Shaping a nanobody against a Duganella DUF4160 protein

Our target is a DUF4160 domain-containing protein from Duganella, possibly just one domain of it: MPAILRYKGYKFFFFSNEGLPREPVHVHVQGQGGLAKIWIEPEVTAAHSSGIPAKTMRELVRFVAEHRDYFIDMWKEYFDD

Our starting binder is this nanobody: QVQLVESGGGLVQAGGSLRLSCAASGRTSSIHIMGWFRQAPGKERDIVAAINIRSGITYYADSVKGRFTISRDNAKNTVYLQMNSLKPEDTAVYYCNADQEDPETGEDYYSWGQGTQVTVSS

The two are predicted to dock like this:
Amino acid sequence: MPAILRYKGYKFFFFSNEGLPREPVHVHVQGQGGLAKIWIEPEVTAAHSSGIPAKTMRELVRFVAEHRDYFIDMWKEYFDD
Amino acid sequence: QVQLVESGGGLVQAGGSLRLSCAASGRTSSIHIMGWFRQAPGKERDIVAAINIRSGITYYADSVKGRFTISRDNAKNTVYLQMNSLKPEDTAVYYCNADQEDPETGEDYYSWGQGTQVTVSS
């Protein structure tokens, strides 16, 4: 899955089929042997994670929240919303 | 499969400006995002800016927002980083990066340039 952003060794991306049926806006994160899903709407929260230390997960959620508009813009572009 | 060549680095006084270029060659048609990362001695390579090739949507790290501008010339397969109001903290090796997906396999791959030094003196 192509990256929409890379940050601190983590790849942020969308799955191509998750916009059908439409889920709330979210992003997937992969890196350093770990995986996560982060909801963006209605607010930025962790959905689930595996293999990512709790401190790092909090940092990634904060990063997504701080750049929420970027992730929403990329979602709309990727899924033609 | 893609070669990236950075240029435009150098020594500049604080408050000055530089413009970095990154020319992509080879199999460039599947590039969907290009960006700039930087690495200061003893630190990790951190993202500075990125641009989505199709939409022009841009990302900036908070530390450079308002001072740096990323842009792309699609005809030349080149991205630029205009760096204004430079600070000593901006001193680093700047690396261009390109993200692409193999259209046949769906496999991700990405390329890095060799880097260009930017030094900002106080």
């Amino acid at each position: 899955m192509p990256a929409i952003l890379r940050y601190k060794g983590y790849k942020f991306f969308f799955f191509s089929n998750e916009g059908l049926p439409r889920e709330p806006v979210h992003v997937h994160v992969q890196g350093q042997g770990g995986l996560a899903k982060i909801w963006i709407e209605p607010e930025v929260t962790a959905a689930h994670s595996s293999g990512i230390p709790a401190k790092t997960m909090r940092e990634l959620v904060r990063f997504v929240a701080e750049h929420r508009d970027y992730f929403i813009d990329m979602w709309k572009e990727y899924f033609d919303d | 499969q893609v070669q990236l060549v950075e240029s435009g680095g150098g020594l500049v006084q604080a408050g000055g400006s530089l413009r970095l270029s990154c020319a992509a060659s080879g199999r460039t048609s599947s590039i969907h995002i290009m960006g700039w990362f930087r690495q200061a001695p003893g630190k990790e390579r951190d993202i500075v800016a990125a641009i989505n090739i199709r939409s022009g949507i841009t990302y900036y790290a908070d530390s450079v927002k308002g001072r740096f501008t990323i842009s792309r010339d699609n005809a030349k397969n080149t991205v630029y980083l205009q760096m204004n109001s430079l600070k000593p903290e901006d001193t680093a090796v700047y690396y261009c990066n390109a993200d692409q997906e193999d259209p046949e396999t769906g496999e991700d791959y990405y390329s890095w340039g060799q880097g260009t030094q930017v030094t900002v003196s106080s």

All the structures and outcomes here are computed, and none is measured. Numbering runs sequentially along each chain, without an antibody scheme.

The site has two parts. The target's N-terminal stretch offers hydrophobic Pro2, Ile4 and Leu5, along with positive Arg6, Lys8 and Lys11. Its helical surface offers Phe63, His67, Tyr70 and Met74, along with acidic Asp73 and Glu77. The binder's CDR1 and CDR3 loops meet the first part, and CDR2 mainly meets the second. Throughout, mutated residues are the binder's, and the partners they touch are the target's.

Step 1. We begin in CDR2, changing arginine 54 to lysine and serine 55 to glycine. Arg54 only grazes Glu77, while Ser55 rests against it. This variant is predicted to bind more strongly than the start, so we keep it. Lys54 now packs against Glu77, and both the Gly55 backbone and the binder's Asn52 hydrogen-bond to it. Together, the mutations may let the loop settle around this acid.

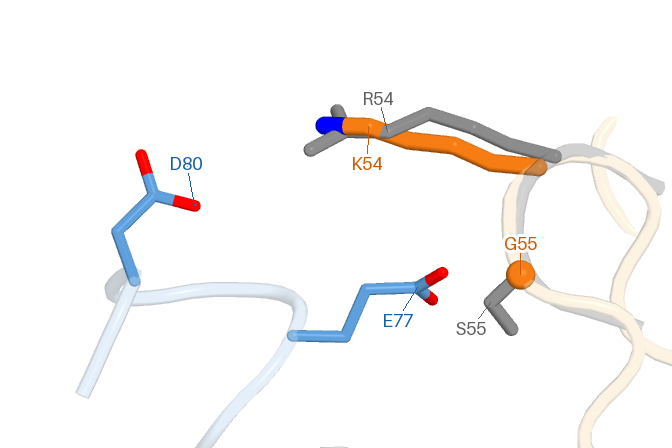
Arginine 54 to lysine and serine 55 to glycine near target Glu77 and Asp80, with old side chains gray, new ones orange and target residues blue. Only one of the repeated predictions is pictured each time, with dashes for its possible hydrogen bonds; a bond that most other predictions lack is treated as absent in the text.

Step 2. Next come isoleucine 33 to valine in CDR1 and aspartate 99 to proline in CDR3. Ile33 touches Ile4, and Asp99 forms a salt bridge with Arg6. Think of this pair as a large downgrade to predicted binding. No reliable pose emerges. Proline cannot make that salt bridge and valine has less reach, so either could be responsible.

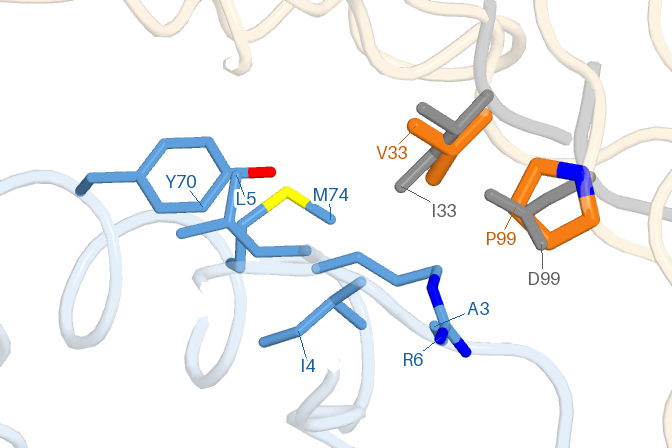
Isoleucine 33 to valine and aspartate 99 to proline, with target Ile4 and Arg6.

Step 3. We change isoleucine 57 to tyrosine, tyrosine 59 to phenylalanine, glutamate 101 to glutamine and tyrosine 110 to glutamine. In CDR2, Ile57 contacts Tyr70, Asp73, Met74 and Glu77, while Tyr59 contacts Leu5, Phe63, His67 and Tyr70. In CDR3, Glu101 touches Pro2 and Tyr110 touches Arg6. With these mutations, the modelled complex appears less stable than the best design so far. Tyr57 misses Tyr70, and the binder's Asn52 loses its hydrogen bond. The other three keep their partners, which casts suspicion on the ring at 57.

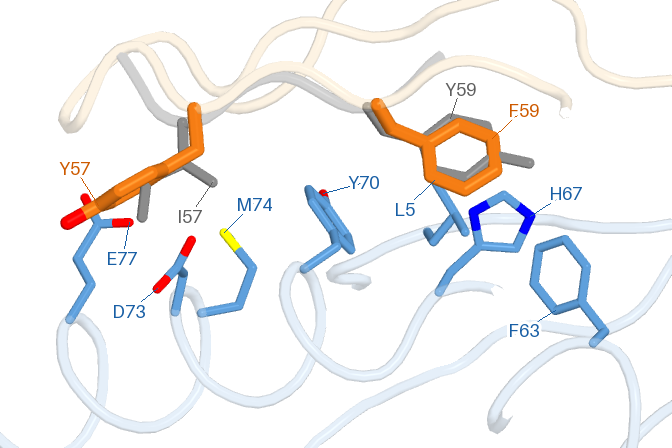
Tyrosine 59 to phenylalanine and isoleucine 57 to tyrosine, with target Leu5, Phe63, Tyr70 and Met74.

Step 4. Now we take asparagine 52 to serine and glutamate 101 to aspartate. Asn52 touches Met74 and hydrogen-bonds to Glu77, while Glu101 sits against Pro2. Relative to the best design so far, the pair strengthens the predicted association, and both mutations stay. The shorter side chains keep the same partners, so the contacts do not explain the gain.

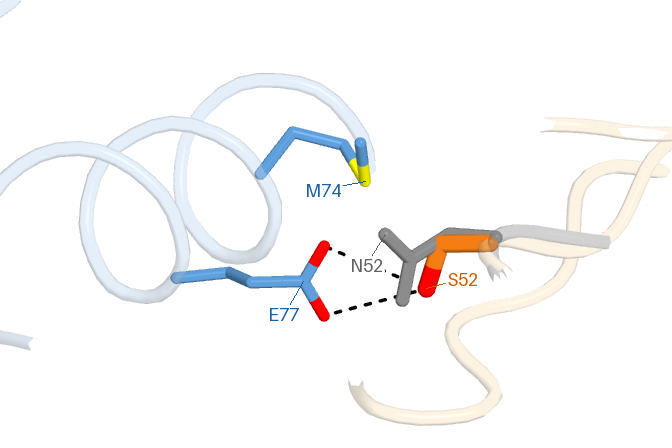
Asparagine 52 to serine, with target Met74 and Glu77.

Step 5. We try isoleucine 33 to tyrosine and aspartate 101 to glutamate. Ile33 now lies against both Ile4 and Met74, and Asp101 against Pro2. The variant is expected to bind more weakly than the best design so far. Tyr33 keeps Ile4 and reaches Leu5 and the Arg6 backbone, but leaves Met74. Glu101 only brushes Met1 and Pro2, and the binder's His32 loses its hydrogen bond to the Ala3 backbone. The larger ring may be displacing CDR1.

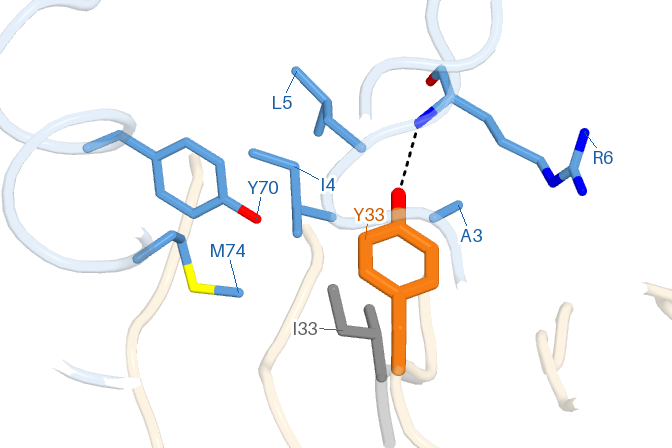
Isoleucine 33 to tyrosine, with target Ala3, Ile4, Leu5, Arg6 and Met74.

Step 6. Here we change isoleucine 33 to valine and isoleucine 57 to glycine. Ile33 spans Ile4 and Met74, and Ile57 covers the helix from Tyr70 to Glu77. Count this as a severe downgrade to predicted binding. The binder finds no dependable placement, plausibly because too much hydrophobic packing disappears at once.

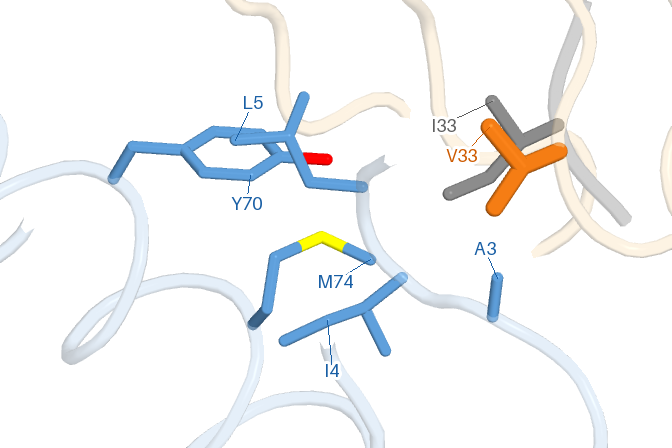
Isoleucine 33 to valine, with target Ile4, Tyr70 and Met74.

Step 7. Next are glycine 55 to phenylalanine and aspartate 101 to proline. The Gly55 backbone hydrogen-bonds to Glu77, and Asp101 touches Pro2. Carrying these, the predicted complex appears far less stable than the best design so far. Phe55 lies against Met74, Glu77 and Tyr78, but the binder's residues 52, 54 and 55 all lose their earlier interactions with Glu77. Pro101 makes no lasting contact. The new packing seems a poor trade for that polar network.

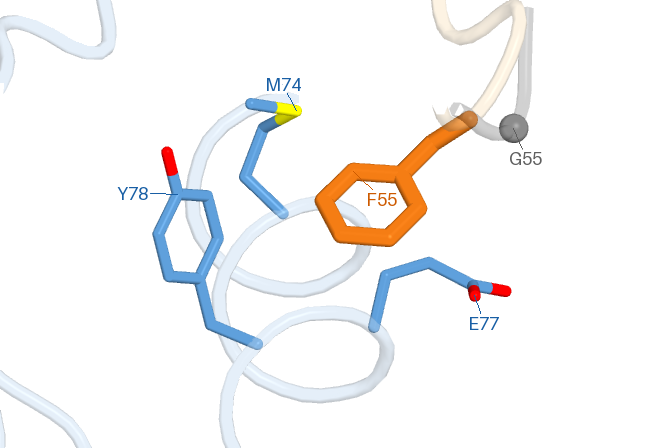
Glycine 55 to phenylalanine, with target Met74, Glu77 and Tyr78.

Step 8. We change isoleucine 33 to tryptophan and, in CDR2, threonine 58 to leucine. Ile33 contacts Ile4 and Met74, while Thr58 just skims Tyr70. The pair greatly weakens the predicted association. Trp33 packs against Ile4 and Leu5 and hydrogen-bonds to the Ile4 backbone and Tyr70, but it gives up Met74 and the pose moves. Leu58 stays peripheral, so tryptophan's bulk is the likelier cause.

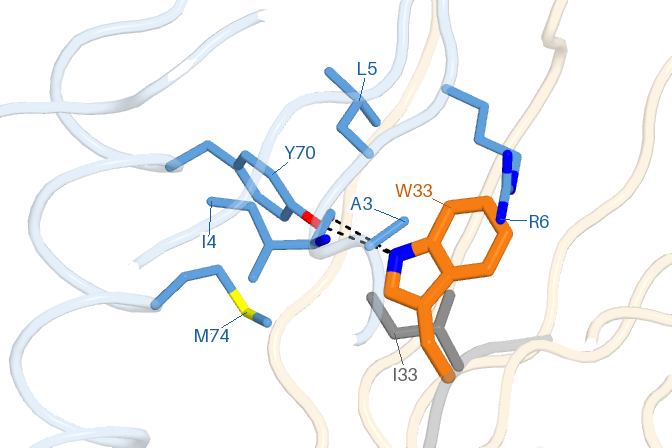
Isoleucine 33 to tryptophan, with target Ile4, Leu5, Tyr70 and Met74.

Step 9. We take serine 52 to asparagine and lysine 54 to arginine, restoring two starting residues. Both Ser52 and Lys54 engage Glu77, and Ser52 also touches Met74. We expect weaker binding than with the best design so far. Arg54 forms a salt bridge with Glu77, while Asn52 keeps Met74 but loses the hydrogen bond. That bond may matter more than the new charge pair.

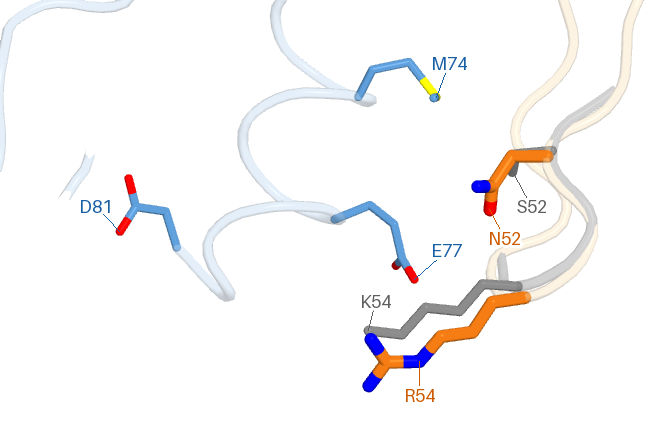
Lysine 54 to arginine and serine 52 to asparagine, with target Met74, Glu77 and Asp81.

Step 10. We combine isoleucine 53 to leucine in CDR2 with aspartate 99 to glutamate, proline 103 to aspartate and tyrosine 110 to glutamate in CDR3. Asp99 salt-bridges Arg6, Tyr110 rests against it, and the other two make no persistent contact. Think of this set as an upgrade to predicted binding, and we carry all four forward. Glu99 and Glu110 both salt-bridge Arg6, and Glu99 also reaches Ala3. Leu53 and Asp103 still lack steady partners. Two acids around one arginine probably explain the gain, though no mutation is tested alone.

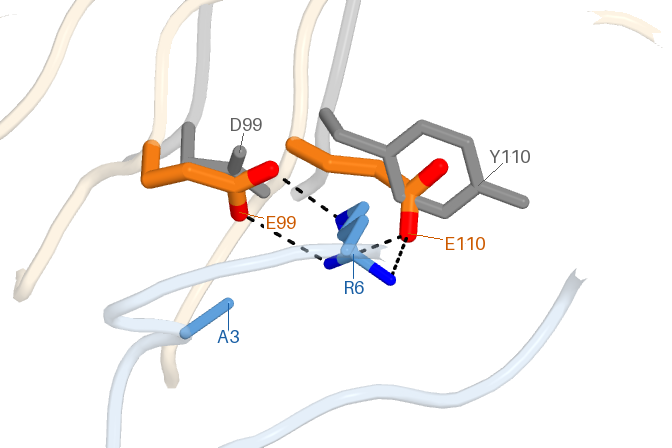
Aspartate 99 to glutamate and tyrosine 110 to glutamate, with target Ala3 and Arg6.

Step 11. Now we try threonine 58 to isoleucine and tyrosine 59 to aspartate. Thr58 grazes Tyr70, while Tyr59 nestles among Leu5, Phe63, His67 and Tyr70. The modelled complex appears much less stable than the best design so far. Neither new residue holds a contact, the binder shifts, and its framework Asp46 loses a salt bridge with Lys8. A small acid likely cannot replace a ring on this mostly hydrophobic patch.

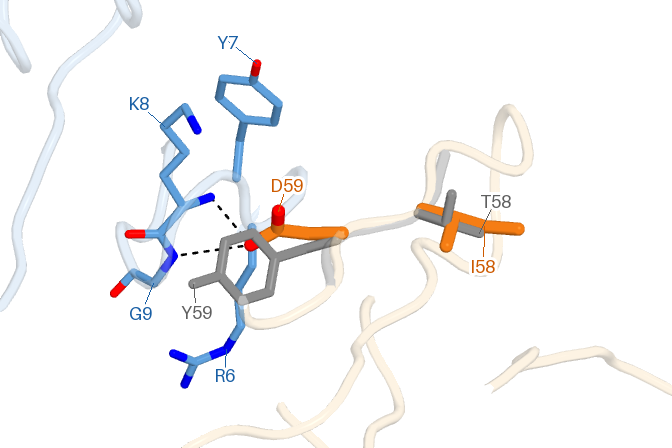
Tyrosine 59 to aspartate and threonine 58 to isoleucine, with target Arg6, Tyr7, Lys8 and Gly9, and the old binder overlaid on the new pose.

Step 12. We change serine 52 to glutamate and isoleucine 57 to tyrosine. Both old residues touch Met74 and Glu77, with Ile57 also reaching Tyr70 and Asp73. These mutations sharply weaken the predicted association. There is no trustworthy pose to inspect, but Glu52 could repel Glu77, and Tyr57 may again fit poorly.

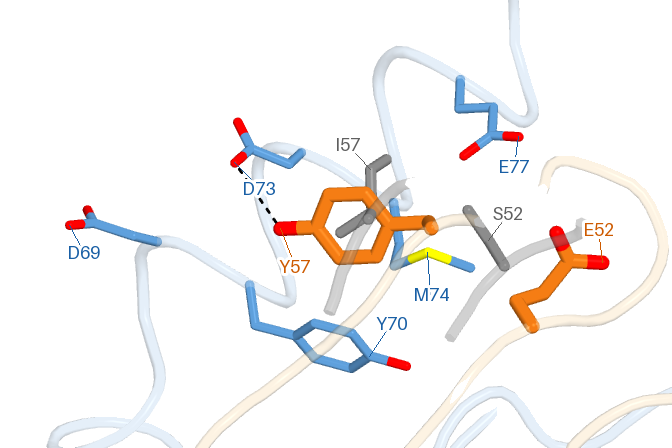
Isoleucine 57 to tyrosine and serine 52 to glutamate, with target Tyr70, Asp73, Met74 and Glu77.

Step 13. Next come histidine 32 to tyrosine, serine 52 to aspartate, lysine 54 to phenylalanine and tyrosine 59 to arginine. His32 holds Pro2 and the Ala3 backbone, Ser52 and Lys54 engage Glu77, and Tyr59 covers the Phe63 patch. Lys54 by now also salt-bridges Asp80. This variant is predicted to bind far more weakly than the best design so far. No convincing pose forms. Putting an acid by Glu77, removing a charge pair and adding charge to a hydrophobic patch could each contribute.

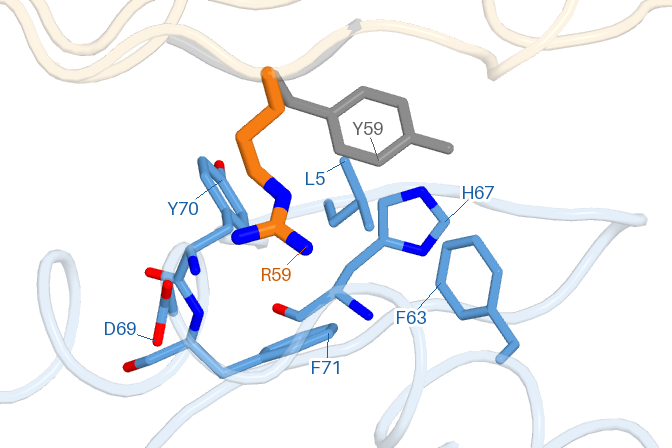
Tyrosine 59 to arginine, with target Leu5, Phe63, His67 and Tyr70, and the variant overlaid on the earlier pose.

Step 14. We try isoleucine 33 to leucine and aspartate 101 to glutamate. Ile33 touches Ile4 and Met74, and Asp101 touches Pro2. Think of the pair as roughly neutral for predicted binding, so the best design so far stands. Leu33 keeps Ile4 without Met74, and Glu101 keeps Pro2. Similar size and chemistry seem tolerated, which suggests that tyrosine is the main problem in step 5.

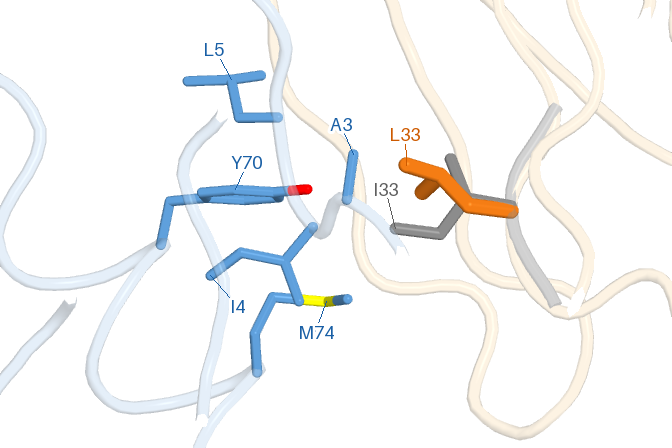
Isoleucine 33 to leucine, with target Ile4, Tyr70 and Met74.

Step 15. We change isoleucine 57 to phenylalanine and, in CDR3, aspartate 108 to glutamate. Ile57 covers its usual helical patch, while Asp108 touches Met1 and Pro2 and salt-bridges Lys11. With these, the computed complex appears far less stable than the best design so far. Glu108 keeps its partners and adds a hydrogen bond to the Met1 backbone. Phe57, however, loses Tyr70 and Met74, and the binder's Asp46 parts from Lys8. The ring looks the likelier culprit.

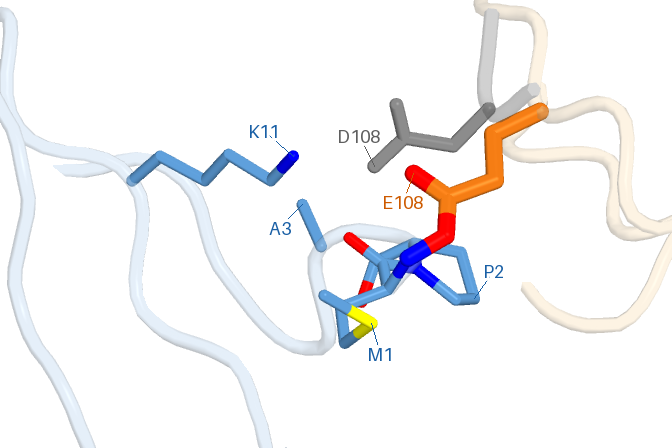
Aspartate 108 to glutamate, with target Met1, Pro2, Ala3 and Lys11.

Step 16. We take isoleucine 57 to leucine and aspartate 108 to threonine. Ile57 spans Tyr70 to Glu77, and Asp108 pairs with Lys11. Relative to the best design so far, this weakens the predicted association. Leu57 misses Tyr70, and Thr108 keeps Met1 and Pro2 but drops the salt bridge. Either loss may outweigh a new hydrogen bond from the binder's Lys54 to the Glu77 backbone.

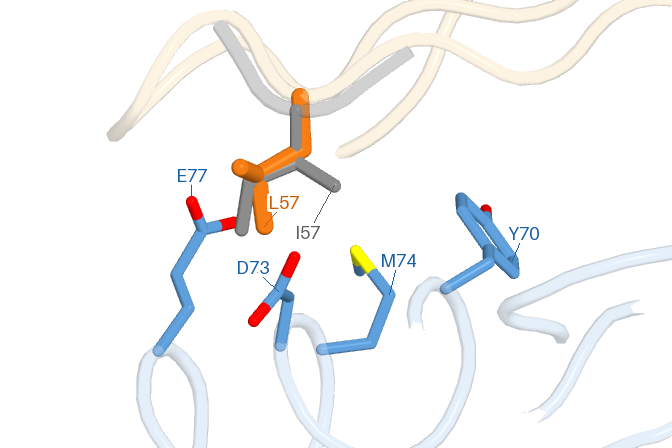
Isoleucine 57 to leucine, with target Tyr70, Asp73, Met74 and Glu77.

The overall best combines steps 1, 4 and 10, and is predicted to bind far better than the start: QVQLVESGGGLVQAGGSLRLSCAASGRTSSIHIMGWFRQAPGKERDIVAAISLKGGITYYADSVKGRFTISRDNAKNTVYLQMNSLKPEDTAVYYCNAEQDDDETGEDYESWGQGTQVTVSS

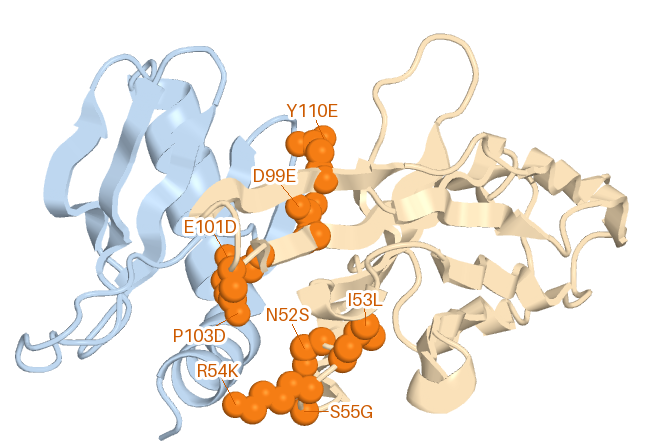
The final complex, with the target pale blue, the binder pale orange and side chains that differ from the start as orange spheres.

So what does this target want? Since the mutations come in groups, our reading of each position is an inference. The predictions favor a hydrophobic center, with isoleucine or leucine at binder position 33 against target Ile4, isoleucine at 57 reaching Tyr70 and Met74, and an aromatic ring at 59 over Leu5 and Phe63.

Around that center, they favor complementary polar groups. The binder's Ser52, Lys54 and Gly55 gather around target Glu77, with Lys54 also meeting Asp80. Acids at binder positions 99 and 110 face Arg6, and those at 46 and 108 face Lys8 and Lys11, while the binder's His32 holds the Ala3 backbone.

The predictions argue against rings at binder positions 33, 55 and 57, acids at 52, charge at 59, and proline at 99 or 101. Above all, they favor preserving the fit across both parts of the site, since extra contacts from a bulky side chain repeatedly come with losses nearby.